# Mutations at an antibody interface with a Rhodobacterales immunity protein

This site asks a binder to cover exposed hydrophobic groups while accommodating the charges around them. The target is an Immunity protein 35 domain-containing protein from Rhodobacterales, possibly a single domain of it. Its helical face mixes nonpolar and aromatic side chains with acids and bases, next to a polar loop and a short hydrophobic strand.

Target sequence: MAEEQQTLTAEAIVDKAFDYFEKLVSRGKQLDGVLLEGLEPEDDGWIVSIGFNGRRYETSEPTSPSAMAALSGFGSKTTKTVREVRHFHLDKQGNFQRLT

Starting antibody Fv: VH: QVQLQQSDAELVKPGASVKISCKASGYTFTGNPMHWAKQKPEQGLEWIGYIYAGYGWIKYNEKFKGKATLTADKSSSTAYMQLNSLTSEDSAVYFCKRRFNNHWGQGTTLTVSS VL: DIQMTQSPASLSVSVGETVTITCRASENIDDFLAWYQQKQGKSPQLLVYAADNLADGVPSRFSGSGSGTQYSLKINSLQSEDFGSYYCQHYKNSKWTFGGGTRLEIK

In silico complex, binder last:
């Protein structure tokens, strides 16, 4: 059957991408900040971008402008989160092609 | 910490309507579809549909079109399911569940009795 | 719509035994298959996703297998906390269908 007779909506494409996100990326873990970041057409399908909060790291920032405090690490620590994005390449029928 | 807190149990008369709520916290509500399911004793689980509040997308199981209406309030991060024209067949526990991860609401028991 | 046929409907077994629960889909579901455990009065809890991936925190005595239209959940060396109900669910295309369930009881 020709694919054009069963044209998928943007909703349906995103639904398929979320299935692959669970299978390949989250893998049953509790990921934080999961969001649809983009939906873009390409010649033979779609790119669905899904983002999430990834690795956390701590930084030390001085609570005083003193250079000695900065060198000694007497500043306060803060936790930063890096956003991660995965790009799901689907064809016109919504079949998974690759993850980047 | 992700939590889905559903409204309290309801006892209602046949023919009435009820609106069940599911308040989400600990994640970005508008970026994650909210699903609803029905569980009757001894009959297992049935999918009702979902709402993707950030895009206004709503999908229903055909069985529940006309019976259930899904809505959301983005400012309070709360999903709602309204059930209309209630009969004894609607007596069940209703769950909300966000699409990803193992996060179900605690369930809302609906009893439809004359 | 994709139908899910789960068997058996119930099992009566002893602690330490191995059990297998099966689900058959009416068409290929591309491994978009989850298994849930539900204790009486509680919400379902995810055991397996994508047919054979254990959810975080699930004991290794649980395993999922299968592909296409045939899927299984195996529980090795059953423990007392494993009694309850089990459901398979396909989630292909964000349409969900649950199997009829399997009640696992102490013999």
């Amino acid at each position: 059957m020709a694919e054009e007779q069963q044209t998928l909506t943007a909703e349906a494409i995103v639904d398929k991408a979320f299935d692959y996100f669970e299978k390949l990326v989250s893998r049953g873990k509790q990921l934080d900040g999961v969001l649809l970041e983009g939906l873009e057409p390409e010649d033979d399908g779609w790119i669905v971008s899904i983002g999430f909060n990834g690795r956390r790291y701590e930084t030390s920032e001085p609570t005083s402008p003193s250079a000695m405090a900065a060198l000694s690490g007497f500043g306060s620590k803060t936790t930063k989160t890096v956003r991660e994005v995965r790009h799901f390449h689907l064809d016109k029928q919504g079949n998974f092609q690759r993850l980047t | 910490q992700v939590q889905l807190q559903q409204s309290d149990a309801e006892l209602v008369k046949p023919g009435a309507s009820v609106k069940i709520s599911c308040k989400a916290s600990g994640y970005t509500f508008t970026g994650n579809p909210m699903h609803w399911a029905k569980q009757k004793p001894e009959q297992g689980l049935e999918w009702i549909g979902y709402i993707y509040a950030g895009y206004g997308w709503i999908k229903y199981n055909e069985k529940f079109k006309g019976k259930a209406t899904l809505t959301a309030d983005k400012s309070s991060s709360t999903a709602y399911m309204q059930l209309n024209s209630l009969t004894s067949e609607d007596s069940a526990v209703y769950f909300c569940k966000r699409r990803f991860n193992n996060h179900w609401g605690q369930g809302t028991t609906l009893t439809v009795s004359s | 719509d994709i139908q899910m046929t789960q068997s058996p409907a119930s099992l009566s077994v002893s602690v330490g035994e191995t059990v297998t629960i099966t689900c058959r889909a009416s068409e290929n579901i591309d491994d978009f298959l989850a298994w849930y455990q539900q204790k009486q009065g509680k919400s379902p809890q995810l055991l397996v996703y994508a047919a054979d991936n254990l959810a975080d925190g699930v004991p290794s005595r649980f395993s999922g297998s299968g592909s296409g239209t045939q899927y299984s959940l195996k529980i090795n060396s059953l423990q007392s906390e494993d009694f309850g109900s089990y459901y398979c669910q396909h989630y292909k295309n964000s349409k969900w269908t649950f199997g009829g369930g399997t009640r696992l009881e102490i013999k």

Structures and binding outcomes alike are computed, not measured. Residues are numbered sequentially along each chain, not by an antibody scheme. Each trial mutates the best design so far, called the reference, and is compared with it.

## 1. Heavy positions 99 and 101

Heavy R99→L + N101→Y is predicted to impair binding. In the reference, these CDR-H3 residues reach both helix and loop. Heavy R99 forms a salt bridge with target D19, hydrogen-bonds to the D15 backbone and lies against F18, while heavy N101 rests on target Q30. Leucine cannot make the polar bonds and tyrosine needs more room, but the variant's placement is too uncertain to separate these effects.

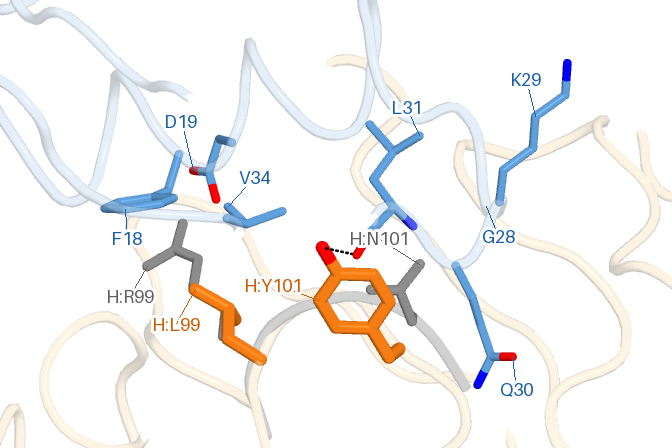
Heavy R99→L + N101→Y near target F18, D19 and Q30, with old side chains gray, new ones orange and target residues blue. Dashes in these pictures mark polar contacts in a single prediction; the text follows the consensus of the predictions, so the two can differ.

## 2. Heavy positions 28 and 99

Heavy T28→V + R99→F gives a poorer predicted binder, with no reliable pose. Heavy T28 in CDR-H1 contacts target L35, which valine should suit. Phenylalanine, however, would put a rigid nonpolar ring near target D15 and D19, making it the more plausible cause.

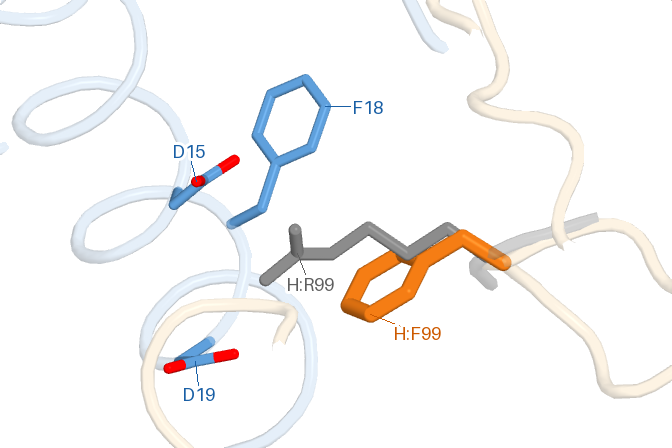
Heavy R99→F with target D15, F18 and D19.

## 3. Heavy position 99

With heavy R99→P alone, predicted affinity decreases and the pose becomes uncertain. Proline gives up arginine's contacts with the target helix and also constrains the backbone. The loss may therefore reflect a distorted CDR-H3 rather than a need for positive charge.

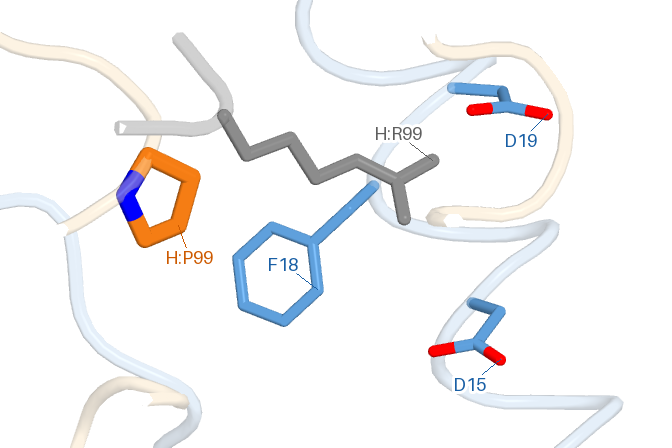
Heavy R99→P with target D15, F18 and D19.

## 4. Heavy positions 31 and 103

Heavy G31→F + H103→N is predicted to bind worse. Heavy G31 in CDR-H1 skims target V34, L35 and L36, and heavy H103 in CDR-H3 grazes target Q30. A phenyl ring may not fit where glycine sits, although no dependable complex emerges to show this.

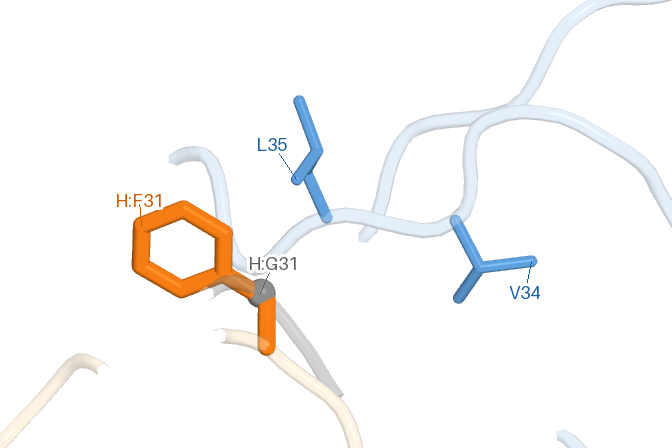
Heavy G31→F beside target V34 and L35.

## 5. Light positions 31 and 93

Light D31→N + N93→P is less likely to bind, by the model. Light D31 in CDR-L1 has only marginal contact with target K23. Light N93 in CDR-L3 hydrogen-bonds to target K16 and, through its backbone, to D19. Proline lacks both a polar side chain and a backbone NH, so it could break these bonds, but the variant's contacts are unresolved.

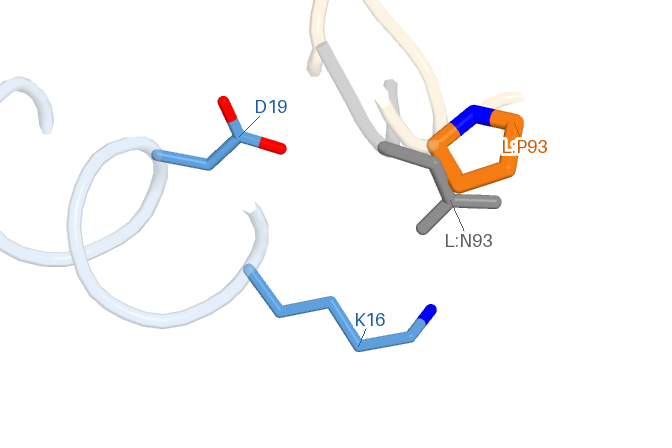
Light N93→P, laid onto the earlier design's pose, with target K16 and D19.

## 6. Heavy positions 28 and 99

Predicted affinity decreases with heavy T28→F + R99→E, and the binder cannot be placed with confidence. Glutamate replaces the salt-bridge partner of target D19 with a like charge, so repulsion is a reasonable inference. The larger ring near target L35 may also contribute.

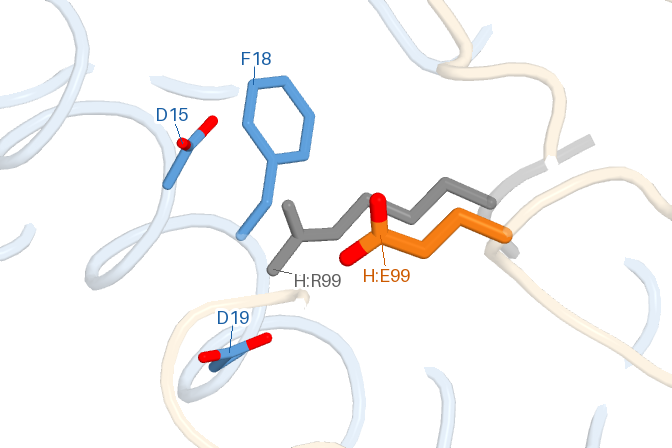
Heavy R99→E with target D15, F18 and D19.

## 7. Heavy positions 50 and 101

Heavy Y50→A + N101→R is a poorer predicted binder. Heavy Y50 in CDR-H2 lies against target E11 and D15 and hydrogen-bonds to both, which alanine cannot do. Arginine meanwhile adds length and charge beside target Q30. The pose is unreliable, and either mutation could be responsible.

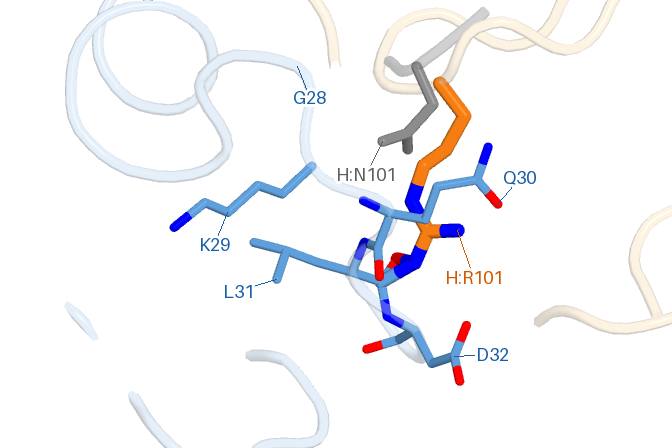
Heavy N101→R beside the target loop from G28 to D32.

## 8. Heavy position 33

Heavy P33→L is predicted to impair binding and leaves no well-defined complex. This CDR-H1 proline sits against target F18, as do heavy Y52, R99 and F100. Leucine is also nonpolar, so the loss suggests that this crowded spot depends on proline's compact shape or its backbone constraint.

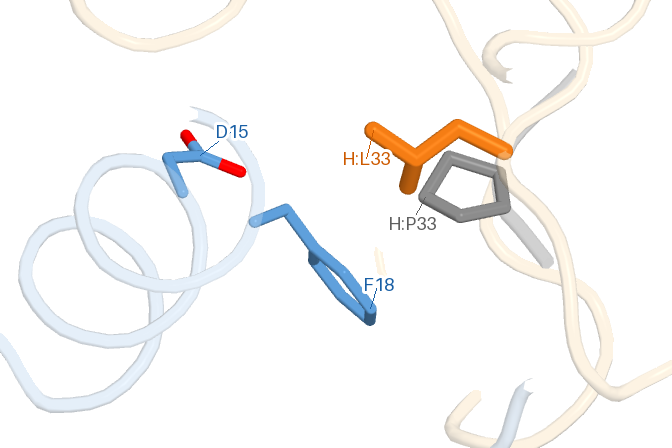
Heavy P33→L with target D15 and F18.

## 9. Heavy position 57 and light position 94

The model makes heavy W57→L + light S94→K less likely to bind. Heavy W57 in CDR-H2 covers target A10, E11 and V14, and light S94 in CDR-L3 hydrogen-bonds to target D15. Leucine offers less surface than tryptophan, and lysine may be too long despite complementing the acid. Without a trustworthy pose, both explanations are tentative.

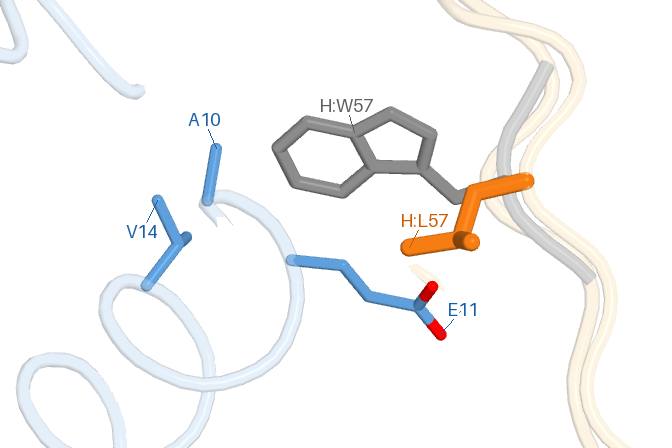
Heavy W57→L, laid onto the earlier design's pose, with target A10, E11 and V14.

## 10. Heavy positions 31 and 99

Heavy G31→S + R99→Q leaves predicted binding about the same, so the starting design remains the reference. Heavy S31 now meets target L35, while heavy T28 loses that contact. Heavy Q99 only brushes target F18, without arginine's salt bridge or hydrogen bond. Those bonds are thus dispensable in this pairing, either because a flexible polar side chain suffices or because serine compensates.

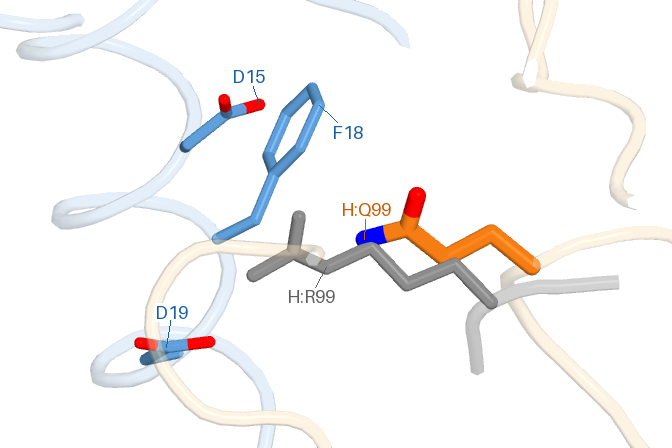
Heavy R99→Q with target D15, F18 and D19.

## 11. Light positions 93 and 94

Light N93→D + S94→G is predicted to improve binding and becomes the reference. Light D93 makes a salt bridge with target K16 where asparagine made a hydrogen bond. It keeps the backbone bond to target D19, despite their like charges. Light G94 gives up serine's hydrogen bond to target D15 and retains only faint contact. The new ion pair may outweigh these costs, or glycine may help the loop settle.

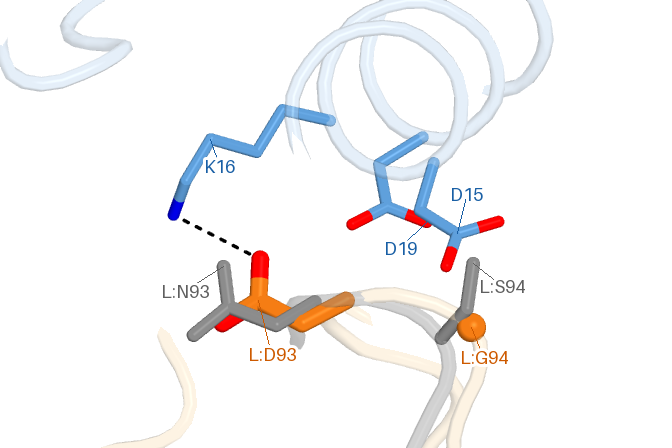
Light N93→D + S94→G with target D15, K16 and D19.

## 12. Light position 56

Light D56→S has no appreciable effect on predicted affinity and is not retained. This CDR-L2 aspartate only grazes target G28 and Q30, and serine makes no persistent contact. The position appears peripheral.

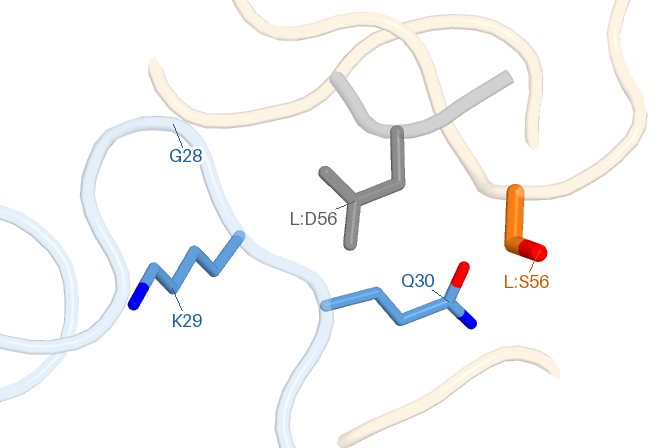
Light D56→S near target G28, K29 and Q30.

## 13. Heavy positions 31 and 57

Heavy G31→M + W57→Y is predicted to bind far worse, with no credible pose. Methionine adds bulk where glycine approaches target V34 to L36, and tyrosine offers a smaller ring to target A10, E11 and V14. Both positions also feature in earlier predicted losses, but neither is tested alone.

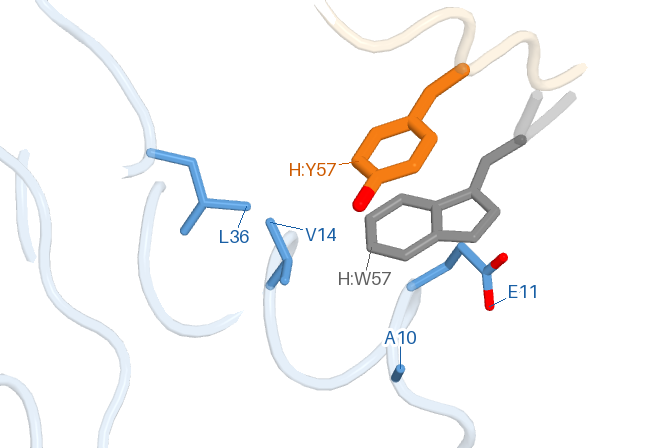
Heavy W57→Y with target A10, E11, V14 and L36.

## 14. Heavy positions 28 and 58

Heavy T28→I + I58→T is a better predicted binder, and both mutations enter the reference. Heavy I28 keeps the contact with target L35 and extends to G33, consistent with better nonpolar coverage. Heavy position 58 in CDR-H2 has no steady target contact before or after, though an indirect effect is possible. The earlier valine and phenylalanine at heavy 28 accompanied mutations of heavy R99, so they say little against hydrophobic residues here.

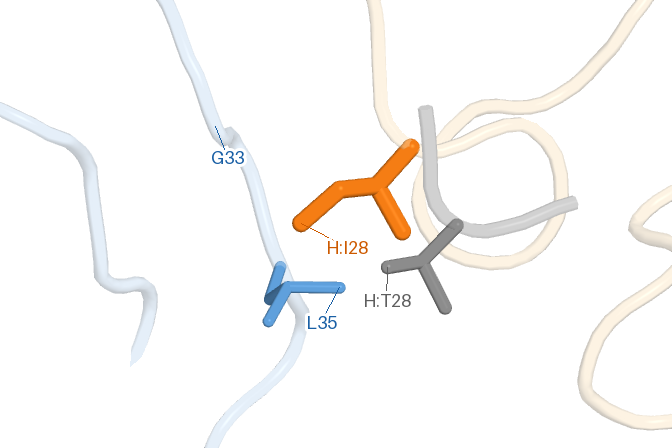
Heavy T28→I with target G33 and L35.

## 15. Heavy position 101

With heavy N101→G, predicted affinity increases greatly, and the variant becomes the reference. Asparagine's contact with target Q30 disappears, and heavy R98 gains a hydrogen bond to that glutamine. Removing the side chain probably makes room or lets CDR-H3 adjust. This fits the predicted losses in the variants carrying tyrosine or arginine here, although each had another mutation.

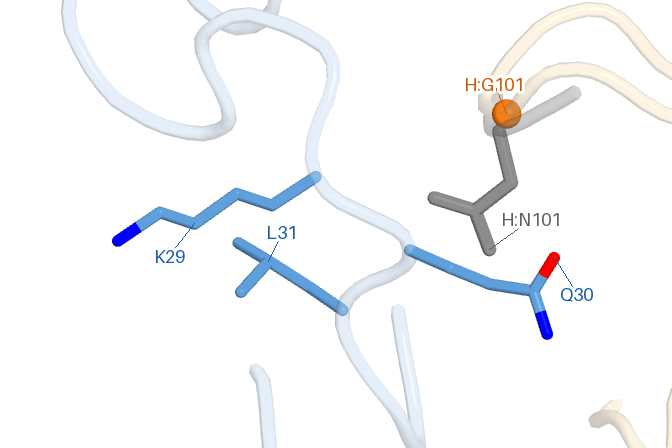
Heavy N101→G beside target K29, Q30 and L31.

## 16. Heavy position 98 and light position 30

Heavy R98→Q + light D30→Q is predicted to bind about as well as the reference and is not carried forward. Heavy Q98 preserves the hydrogen bond to target Q30, suggesting that this bond needs no positive charge. In CDR-L1, light Q30 skims target Y20 and K23, where aspartate skimmed only K23.

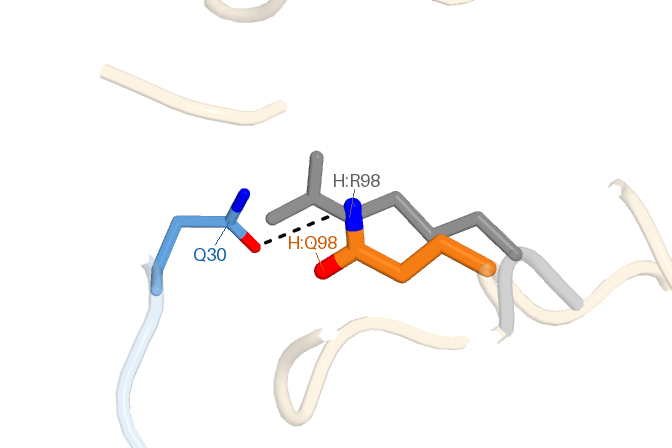
Heavy R98→Q with target Q30.

## The resulting design

The best design comes from trial 15 and carries heavy T28→I + I58→T + N101→G with light N93→D + S94→G. It is predicted to bind far better than the start, and its interface is modelled with confidence.

Final sequence: VH: QVQLQQSDAELVKPGASVKISCKASGYIFTGNPMHWAKQKPEQGLEWIGYIYAGYGWTKYNEKFKGKATLTADKSSSTAYMQLNSLTSEDSAVYFCKRRFGNHWGQGTTLTVSS VL: DIQMTQSPASLSVSVGETVTITCRASENIDDFLAWYQQKQGKSPQLLVYAADNLADGVPSRFSGSGSGTQYSLKINSLQSEDFGSYYCQHYKDGKWTFGGGTRLEIK

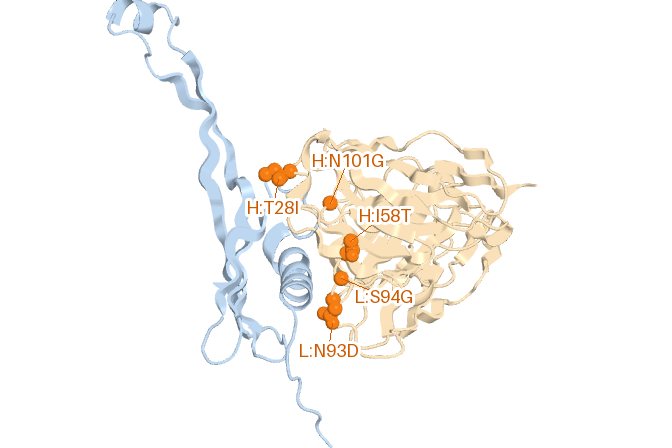
The final complex, with the target pale blue, the binder pale orange and side chains that differ from the start as orange spheres.

## What the predictions favor

The predictions favor close nonpolar coverage of the target helix. Compact heavy P33 and aromatic heavy Y52 and F100 surround target F18, with heavy F100 also reaching target F21, E22 and V34. Heavy W57 covers target A10, E11 and V14, and light F32 lies along target D19, Y20 and K23. At the strand, heavy I28 and Y55 supply hydrophobic surface to target L35 and L36.

Polar partners match the surrounding groups. Heavy Y50 and K59 engage target D15, light D93 pairs with target K16, and light Y91 hydrogen-bonds to target E22. Light Y49 and N53 hydrogen-bond to target R27. Heavy R99 pairs with target D19, though glutamine is tolerated alongside heavy S31. The clearest single gain comes from glycine at heavy 101, with arginine or glutamine at heavy 98 bonding to target Q30.

The predictions disfavor proline at heavy 99 and leucine at heavy 33. Paired mutations also argue, less firmly, against nonpolar or acidic residues at heavy 99, bulk at heavy 31 or 101, smaller side chains at heavy 50 or 57, proline at light 93 and lysine at light 94.